# Side-chain edits at the interface of a nanobody with a bacterial quinone oxidoreductase

The nanobody covered a largely nonpolar surface on FMN-dependent NAD(P)H:quinone oxidoreductase 1 from Pseudomonas aeruginosa, made up of a helical face, the loop following it and a neighbouring pair of strands. All structures and binding effects described here were computed, and would have to be confirmed by experiment.

Target sequence: MSRILAVHASPRGERSQSRRLAEVFLAAYREAHPQARVARREVGRVPLPAVTEAFVAAAFHPQPEQRSLAMQADLALSDQLVGELFDSDLLVISTPMYNFSVPSGLKAWIDQIVRLGVTFDFVLDNGVAQYRPLLRGKRALIVTSRGGHGFGPGGENQAMNHADPWLRTALGFIGIDEVTVVAAEGEESGGRSFEDSCDEAEQRLLALARSA

Starting nanobody (VHH): EVQLVESGGGLVQPGGSLRLSCAASGFTFSDGMSYWVRQAPGKGLEWVATIFLDSDSTYYVDSVKGRFTISRDNAKKSLYLQMNSLRAEDTAVYYCARIDFFWGGGPLGPGIFIYRGQGTLVTVSS

Numbering is sequential along each chain and follows no antibody scheme. At the start, binder M33, F52, Y59 and I99 lay against the target helix carrying V56, A57 and F60, while binder S55 and S57 hydrogen-bonded to its E53. The nanobody framework met the target loop around P62 and Q66. Residues I112 to I114 of the third binding loop, CDR3, reached the target strands between F122 and Y131.

## The helical face and the middle of CDR3

The first variant, M33W+F102G, lowered predicted affinity relative to the starting design. Binder M33 had rested on target A57 and F60, whereas F102 had no stable contact. The edited nanobody could not be placed reliably. A bulky tryptophan may have crowded the helix, or glycine may have loosened CDR3, but the two effects were not separated.

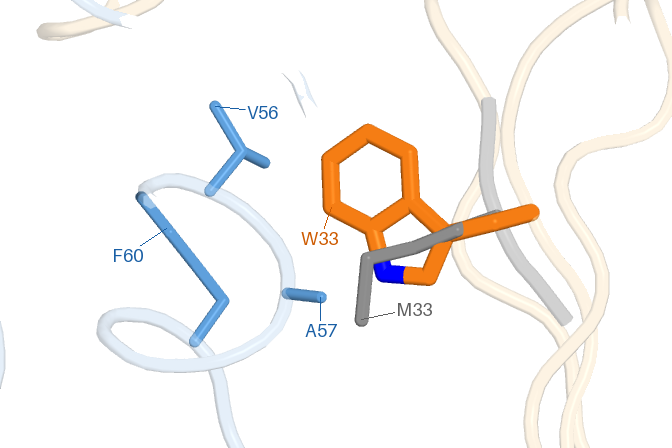
M33W is shown with the old side chain in gray, the new one in orange and target V56, A57 and F60 in blue. Throughout, dashed lines are the polar contacts of just the one model drawn; a bond that most other predictions lack is treated as absent in the text.

L108F left the modelled interaction about as strong as before and was not kept. Neither leucine nor phenylalanine engaged the target consistently. Small adjustments elsewhere, including a new hydrogen bond from binder Y35 to the target F60 backbone, brought no net benefit.

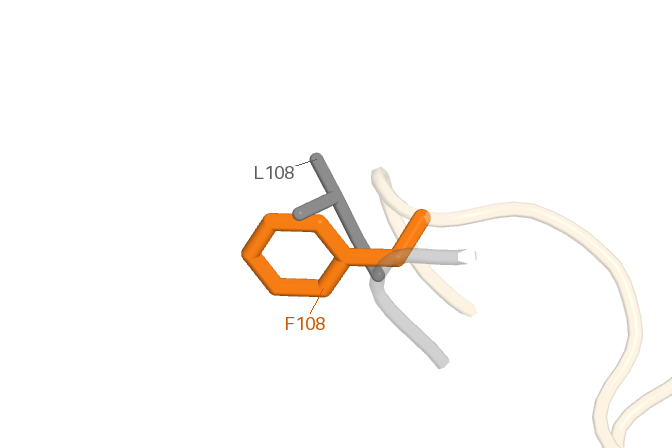
L108F is shown with no target residue near enough to draw.

With F102V+W103F, predicted affinity rose, and this variant became the running best. Neither position held a steady target contact before or after. However, binder Y35 gained a hydrogen bond to the target F60 backbone, and binder L108 and P110 met target V51 and F173, although I112 left target F122. The smaller side chains may have acted indirectly, letting CDR3 settle differently.

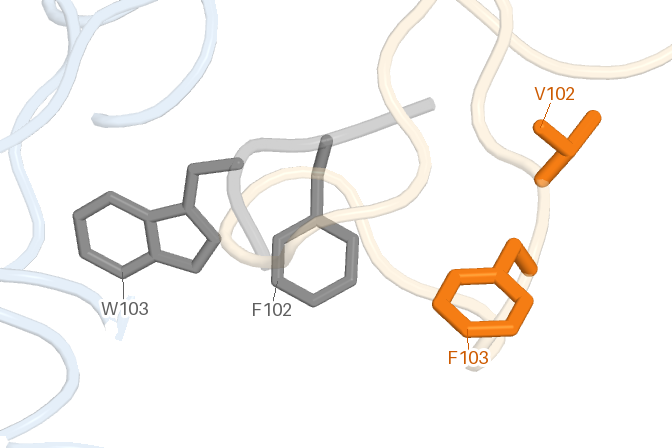
F102V+W103F is shown with the old binder overlaid on the new pose and no target residue in range.

## CDR3 and the aromatic surface around target Y131 and F60

G109F made no appreciable difference to predicted affinity and was dropped. Where glycine had no lasting contact, the new ring lay against target Y131 and F173. Binder Y35 and I99 lost their contacts with target F60 as binder F101 moved onto the helix, suggesting an even exchange of interactions.

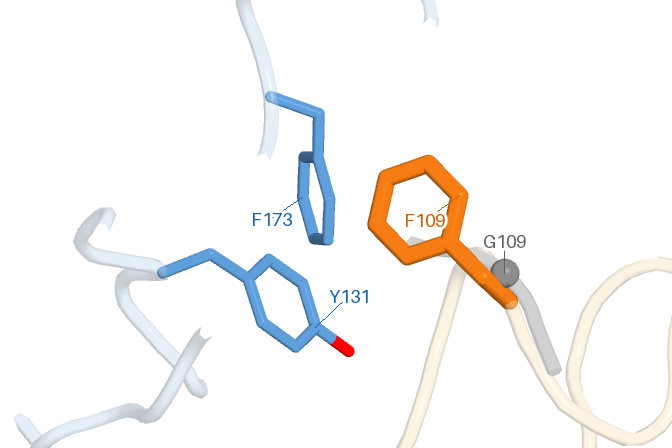
G109F is shown beside target Y131 and F173.

P107I+I112P was likewise level with the running best, which stayed in place. Binder residue 107 moved from target V56 to Y131 and F173. Residue 112 traded its packing against target F60 and Y131 for L124 and A129, and lost its backbone hydrogen bond to Y131. Proline has no amide hydrogen and restricts the backbone, which could explain that loss, while the new packing may have compensated.

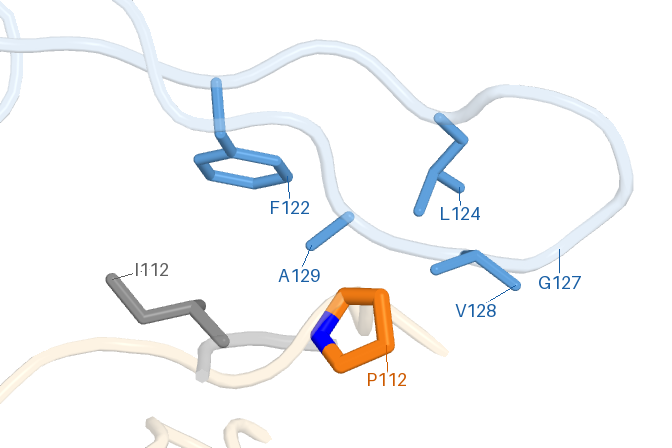
I112P is shown with target F122, L124, G127, V128 and A129, the old binder overlaid on the new pose.

The reversion V102F left predicted affinity essentially unchanged, so valine was retained. Neither residue had a stable partner on the target. Because restoring phenylalanine cost nothing evident, the earlier gain from F102V+W103F probably came mainly from W103F.

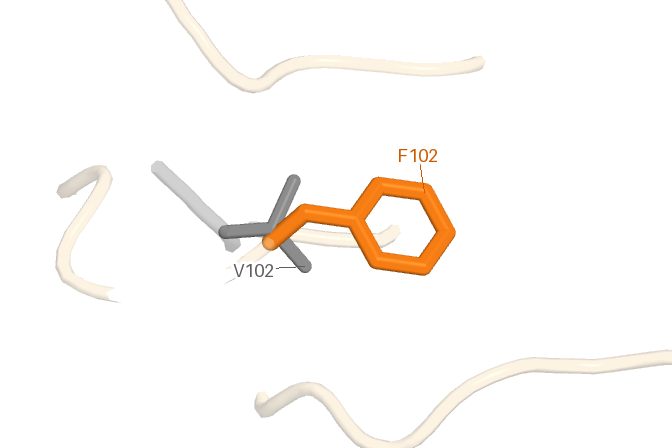
V102F is shown with no target residue close enough to include.

G111Y made the modelled interaction slightly stronger and was carried forward. Both glycine and tyrosine hydrogen-bonded to target Y131 through the backbone, and the ring added no steady packing. Binder F101 gained target V56, while L108 and P110 lost contacts. Replacing a flexible glycine may have steadied the loop, but the contacts alone did not explain the gain.

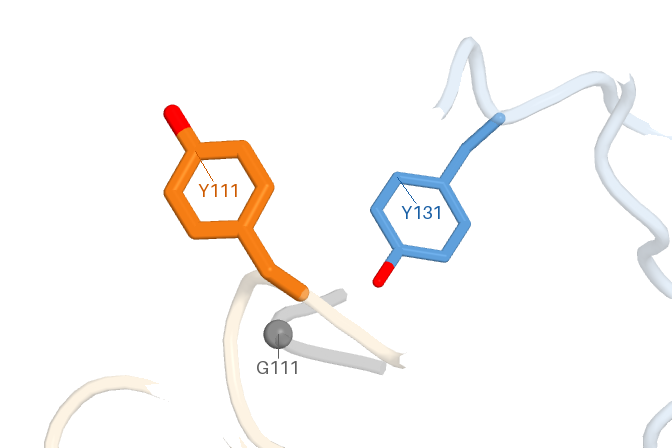
G111Y is shown next to target Y131.

After I99K, predicted affinity fell sharply. Isoleucine had rested against target F60, and the lysine variant yielded no dependable pose. A likely reason was the cost of removing a charged amine from water and placing it beside a nonpolar part of the target.

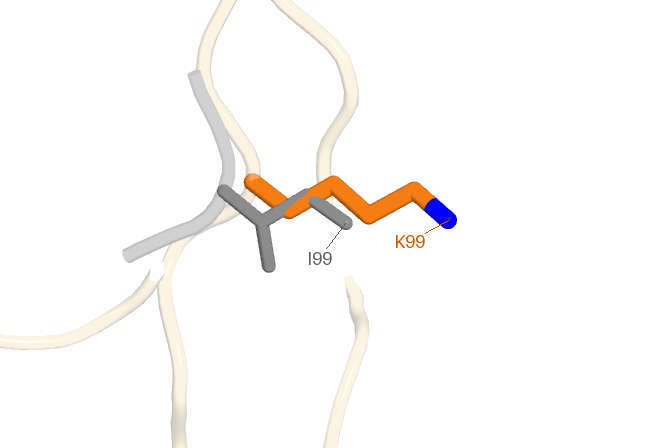
I99K is shown with the old binder superimposed on the new pose and no target residue within reach.

L108N was neither superior nor inferior by the score and was not adopted. In this running best, leucine had no persistent target contact, and asparagine made none either, which may explain why a polar residue was tolerated. Added packing by binder P110 and Y111 on the target strands gave no clear advantage.

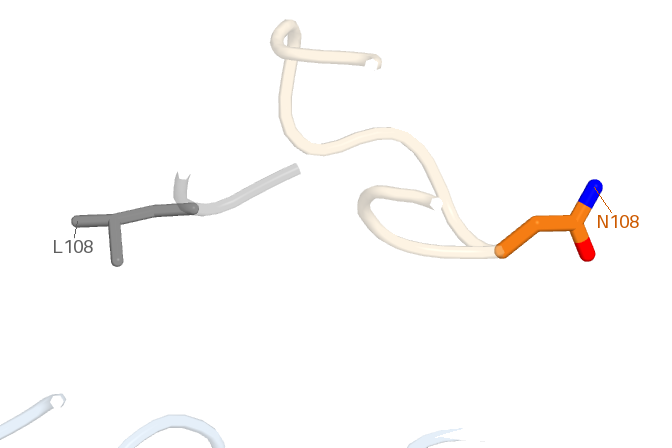
L108N is shown without nearby target residues, the old binder overlaid on the new pose.

P107F+I112V weakened the modelled interaction. Binder residue 107, previously unengaged, reached target V51, V56 and F60. Residue 112 gave up target F60, F120 and its backbone hydrogen bond to Y131, touching L124 instead, and the whole pose shifted. The new ring may have displaced useful interactions around the helix, although neither edit was tested alone.

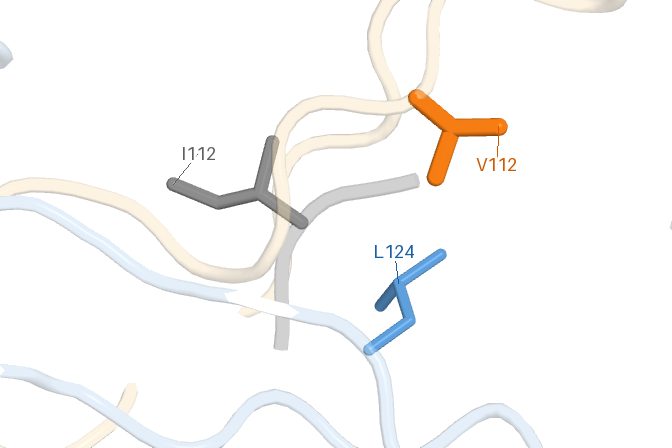
I112V is shown near target L124, with the old binder superimposed on the new pose.

## The target helix and its flanking loops

Y35F+L108F raised predicted affinity slightly, and both edits entered the running best. Without its hydroxyl, binder residue 35 lost the hydrogen bond to the target F60 backbone but stayed against P62. Binder F108 settled on target V51 and F55, a nonpolar patch suited to an aromatic ring, where leucine had made no steady contact. The gain could not be assigned to either edit, and L108F alone had been neutral in the starting design.

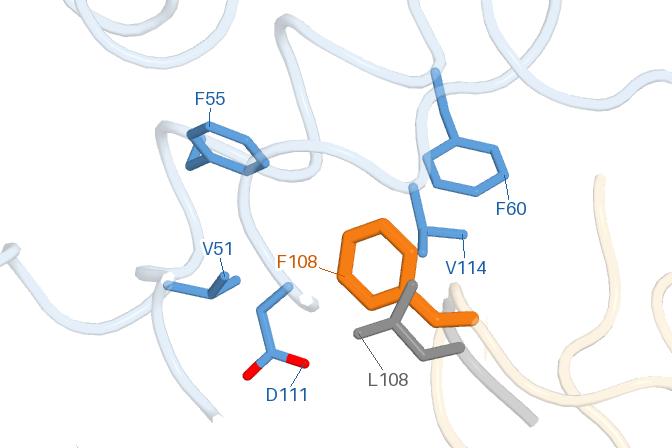
L108F is shown among target V51, F55, F60, D111 and V114.

With F108N, the modelled interaction held about steady, and phenylalanine was kept. Asparagine lay against target F60 in place of the ring's contacts with V51 and F55. That packing therefore seemed dispensable, consistent with the earlier tolerance at position 108.

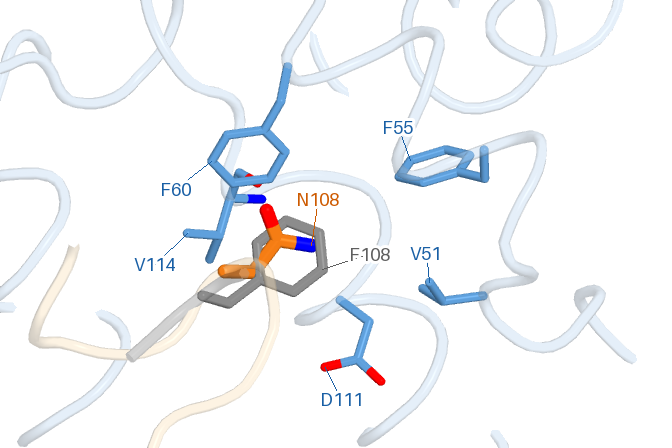
F108N is shown with target V51, F55, F60, D111 and V114.

F101V was inferior by the score. Phenylalanine had covered target V56, but the shorter valine found no stable contact, and binder Y111 lost its backbone hydrogen bond to target Y131. This single edit suggested that the large side chain both reached the helix and helped position the rest of CDR3.

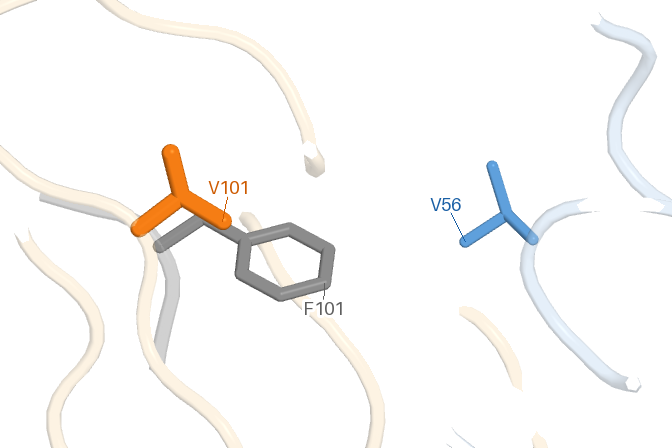
F101V is shown beside target V56.

S55Y+G109I reduced predicted affinity. Binder S55 had hydrogen-bonded to target E53, whereas tyrosine held no contact, and residue 109 only grazed target Y131 in either form. Binder D56 also came close to the similarly negative E53, and F101 left target V56. Exchanging a short, well-placed hydroxyl for charge repulsion was a plausible cause, though G109I may have contributed.

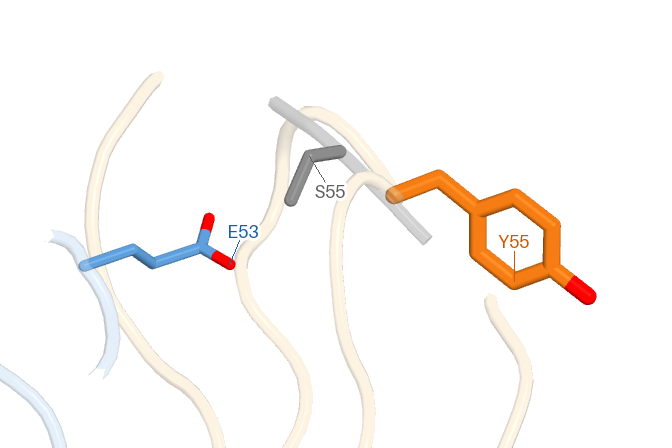
S55Y is shown with target E53.

## The end of CDR3 and the target strands

The modelled interaction got weaker with G109F+F113E. Binder residue 109 went from brushing target Y131 to lying against F173, while residue 113 lost its hold on target G127 and V128. Since G109F had been neutral in an earlier background, F113E was the likelier cause. A charged glutamate would be a poor substitute for a flat ring on this uncharged turn.

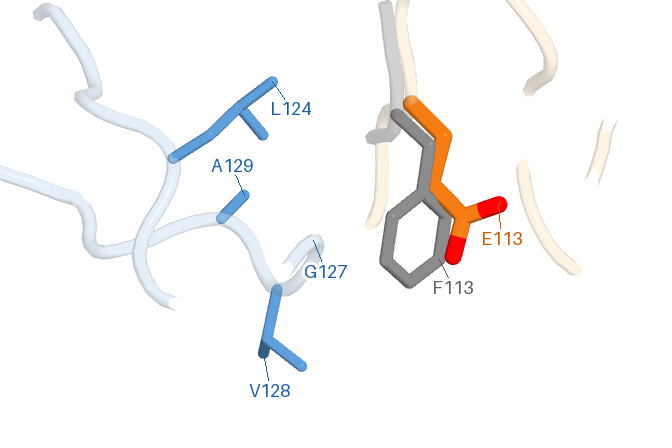
F113E is shown with target L124, G127, V128 and A129.

M33L+I112V produced little change in predicted affinity and was set aside. Binder L33 only skimmed the helix, where methionine had pressed against target V56 and F60. Binder V112 lost the isoleucine's packing on target F60 and Y131 but kept the backbone hydrogen bond to Y131. That bond, together with a new contact from binder F101 to F60, may have cushioned the losses.

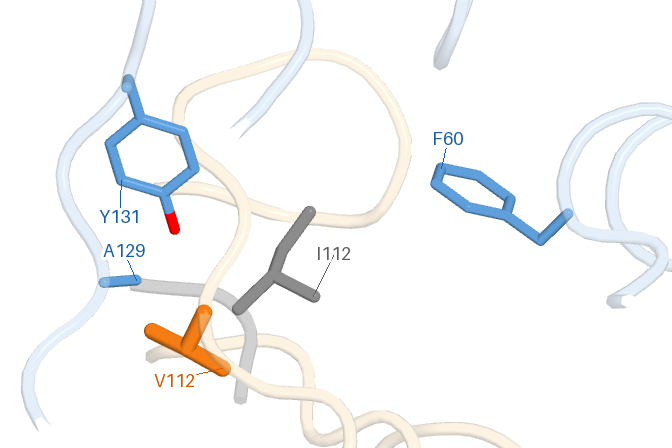
I112V is shown alongside target F60, A129 and Y131.

P107G+I114V was equivalent by the score, leaving the running best unchanged. Binder P107 had by now returned to target V56 and F60, while glycine made only glancing contact with Y131. Valine at 114 preserved the isoleucine's contact with target F122. A smaller branched side chain apparently sufficed there, and the proline's packing did not seem essential.

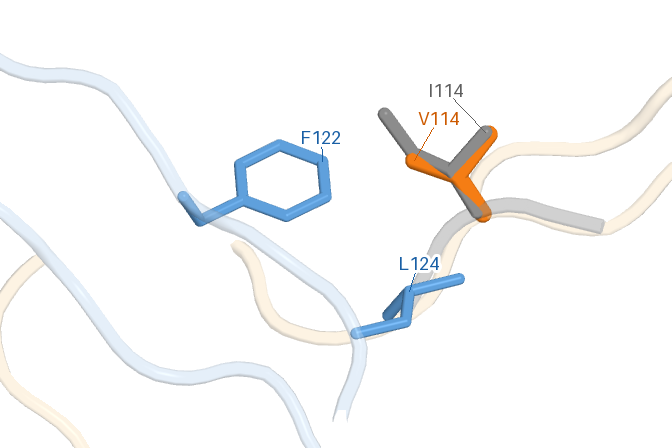
I114V is shown near target F122 and L124.

With P107I+F113K, predicted affinity fell. Binder residue 107 left target V56 and F60 for marginal contact with Y131 and F173. Lysine at 113 scarcely reached target G127, where phenylalanine had covered both G127 and V128. The pose moved, and binder Y111 lost its backbone hydrogen bond to Y131. P107I had been tolerated alongside I112P, so losing the ring at 113 was again the more probable cause, though it was not isolated.

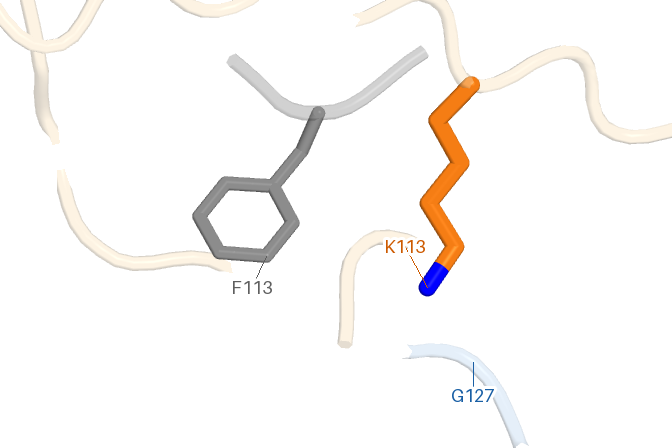
F113K is shown beside target G127, with the old binder overlaid on the new pose.

## The interface as a whole

The best design overall carried Y35F+F102V+W103F+L108F+G111Y. It was far superior to the starting nanobody by the score, and its interface was predicted with moderate confidence.

Final sequence: EVQLVESGGGLVQPGGSLRLSCAASGFTFSDGMSFWVRQAPGKGLEWVATIFLDSDSTYYVDSVKGRFTISRDNAKKSLYLQMNSLRAEDTAVYYCARIDFVFGGGPFGPYIFIYRGQGTLVTVSS

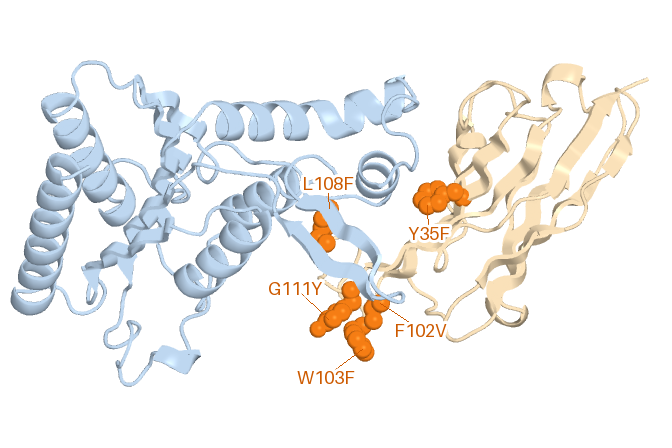
The whole final complex is shown with the target in pale blue, the binder in pale orange and the side chains that differ from the start as orange spheres.

Against this target, the predictions favored nonpolar cover for the helix, with a hydrophobic residue at binder position 99 against target F60 and a large ring at 101 against V56. On the strands, they favored phenylalanine at 113 over target G127 and V128, isoleucine or valine at 114 against F122, and a CDR3 backbone able to hydrogen-bond to Y131. Small hydroxyl side chains at binder 55 and 57 appeared to suit target E53. Binder L45, W47, F52 and Y59 also supported the modelled interface but were never varied.

The predictions further preferred phenylalanine to tryptophan at binder 103 and, slightly, tyrosine to glycine at 111, perhaps through loop shape. Positions 102 and 108 tolerated some variety, and extra bulk at 107 or 109 brought no benefit. The clearest changes to avoid were a lysine at 99 and a short side chain at 101. Paired edits also argued, less firmly, against either charge at 113 and against bulky aromatics at 33 or 55.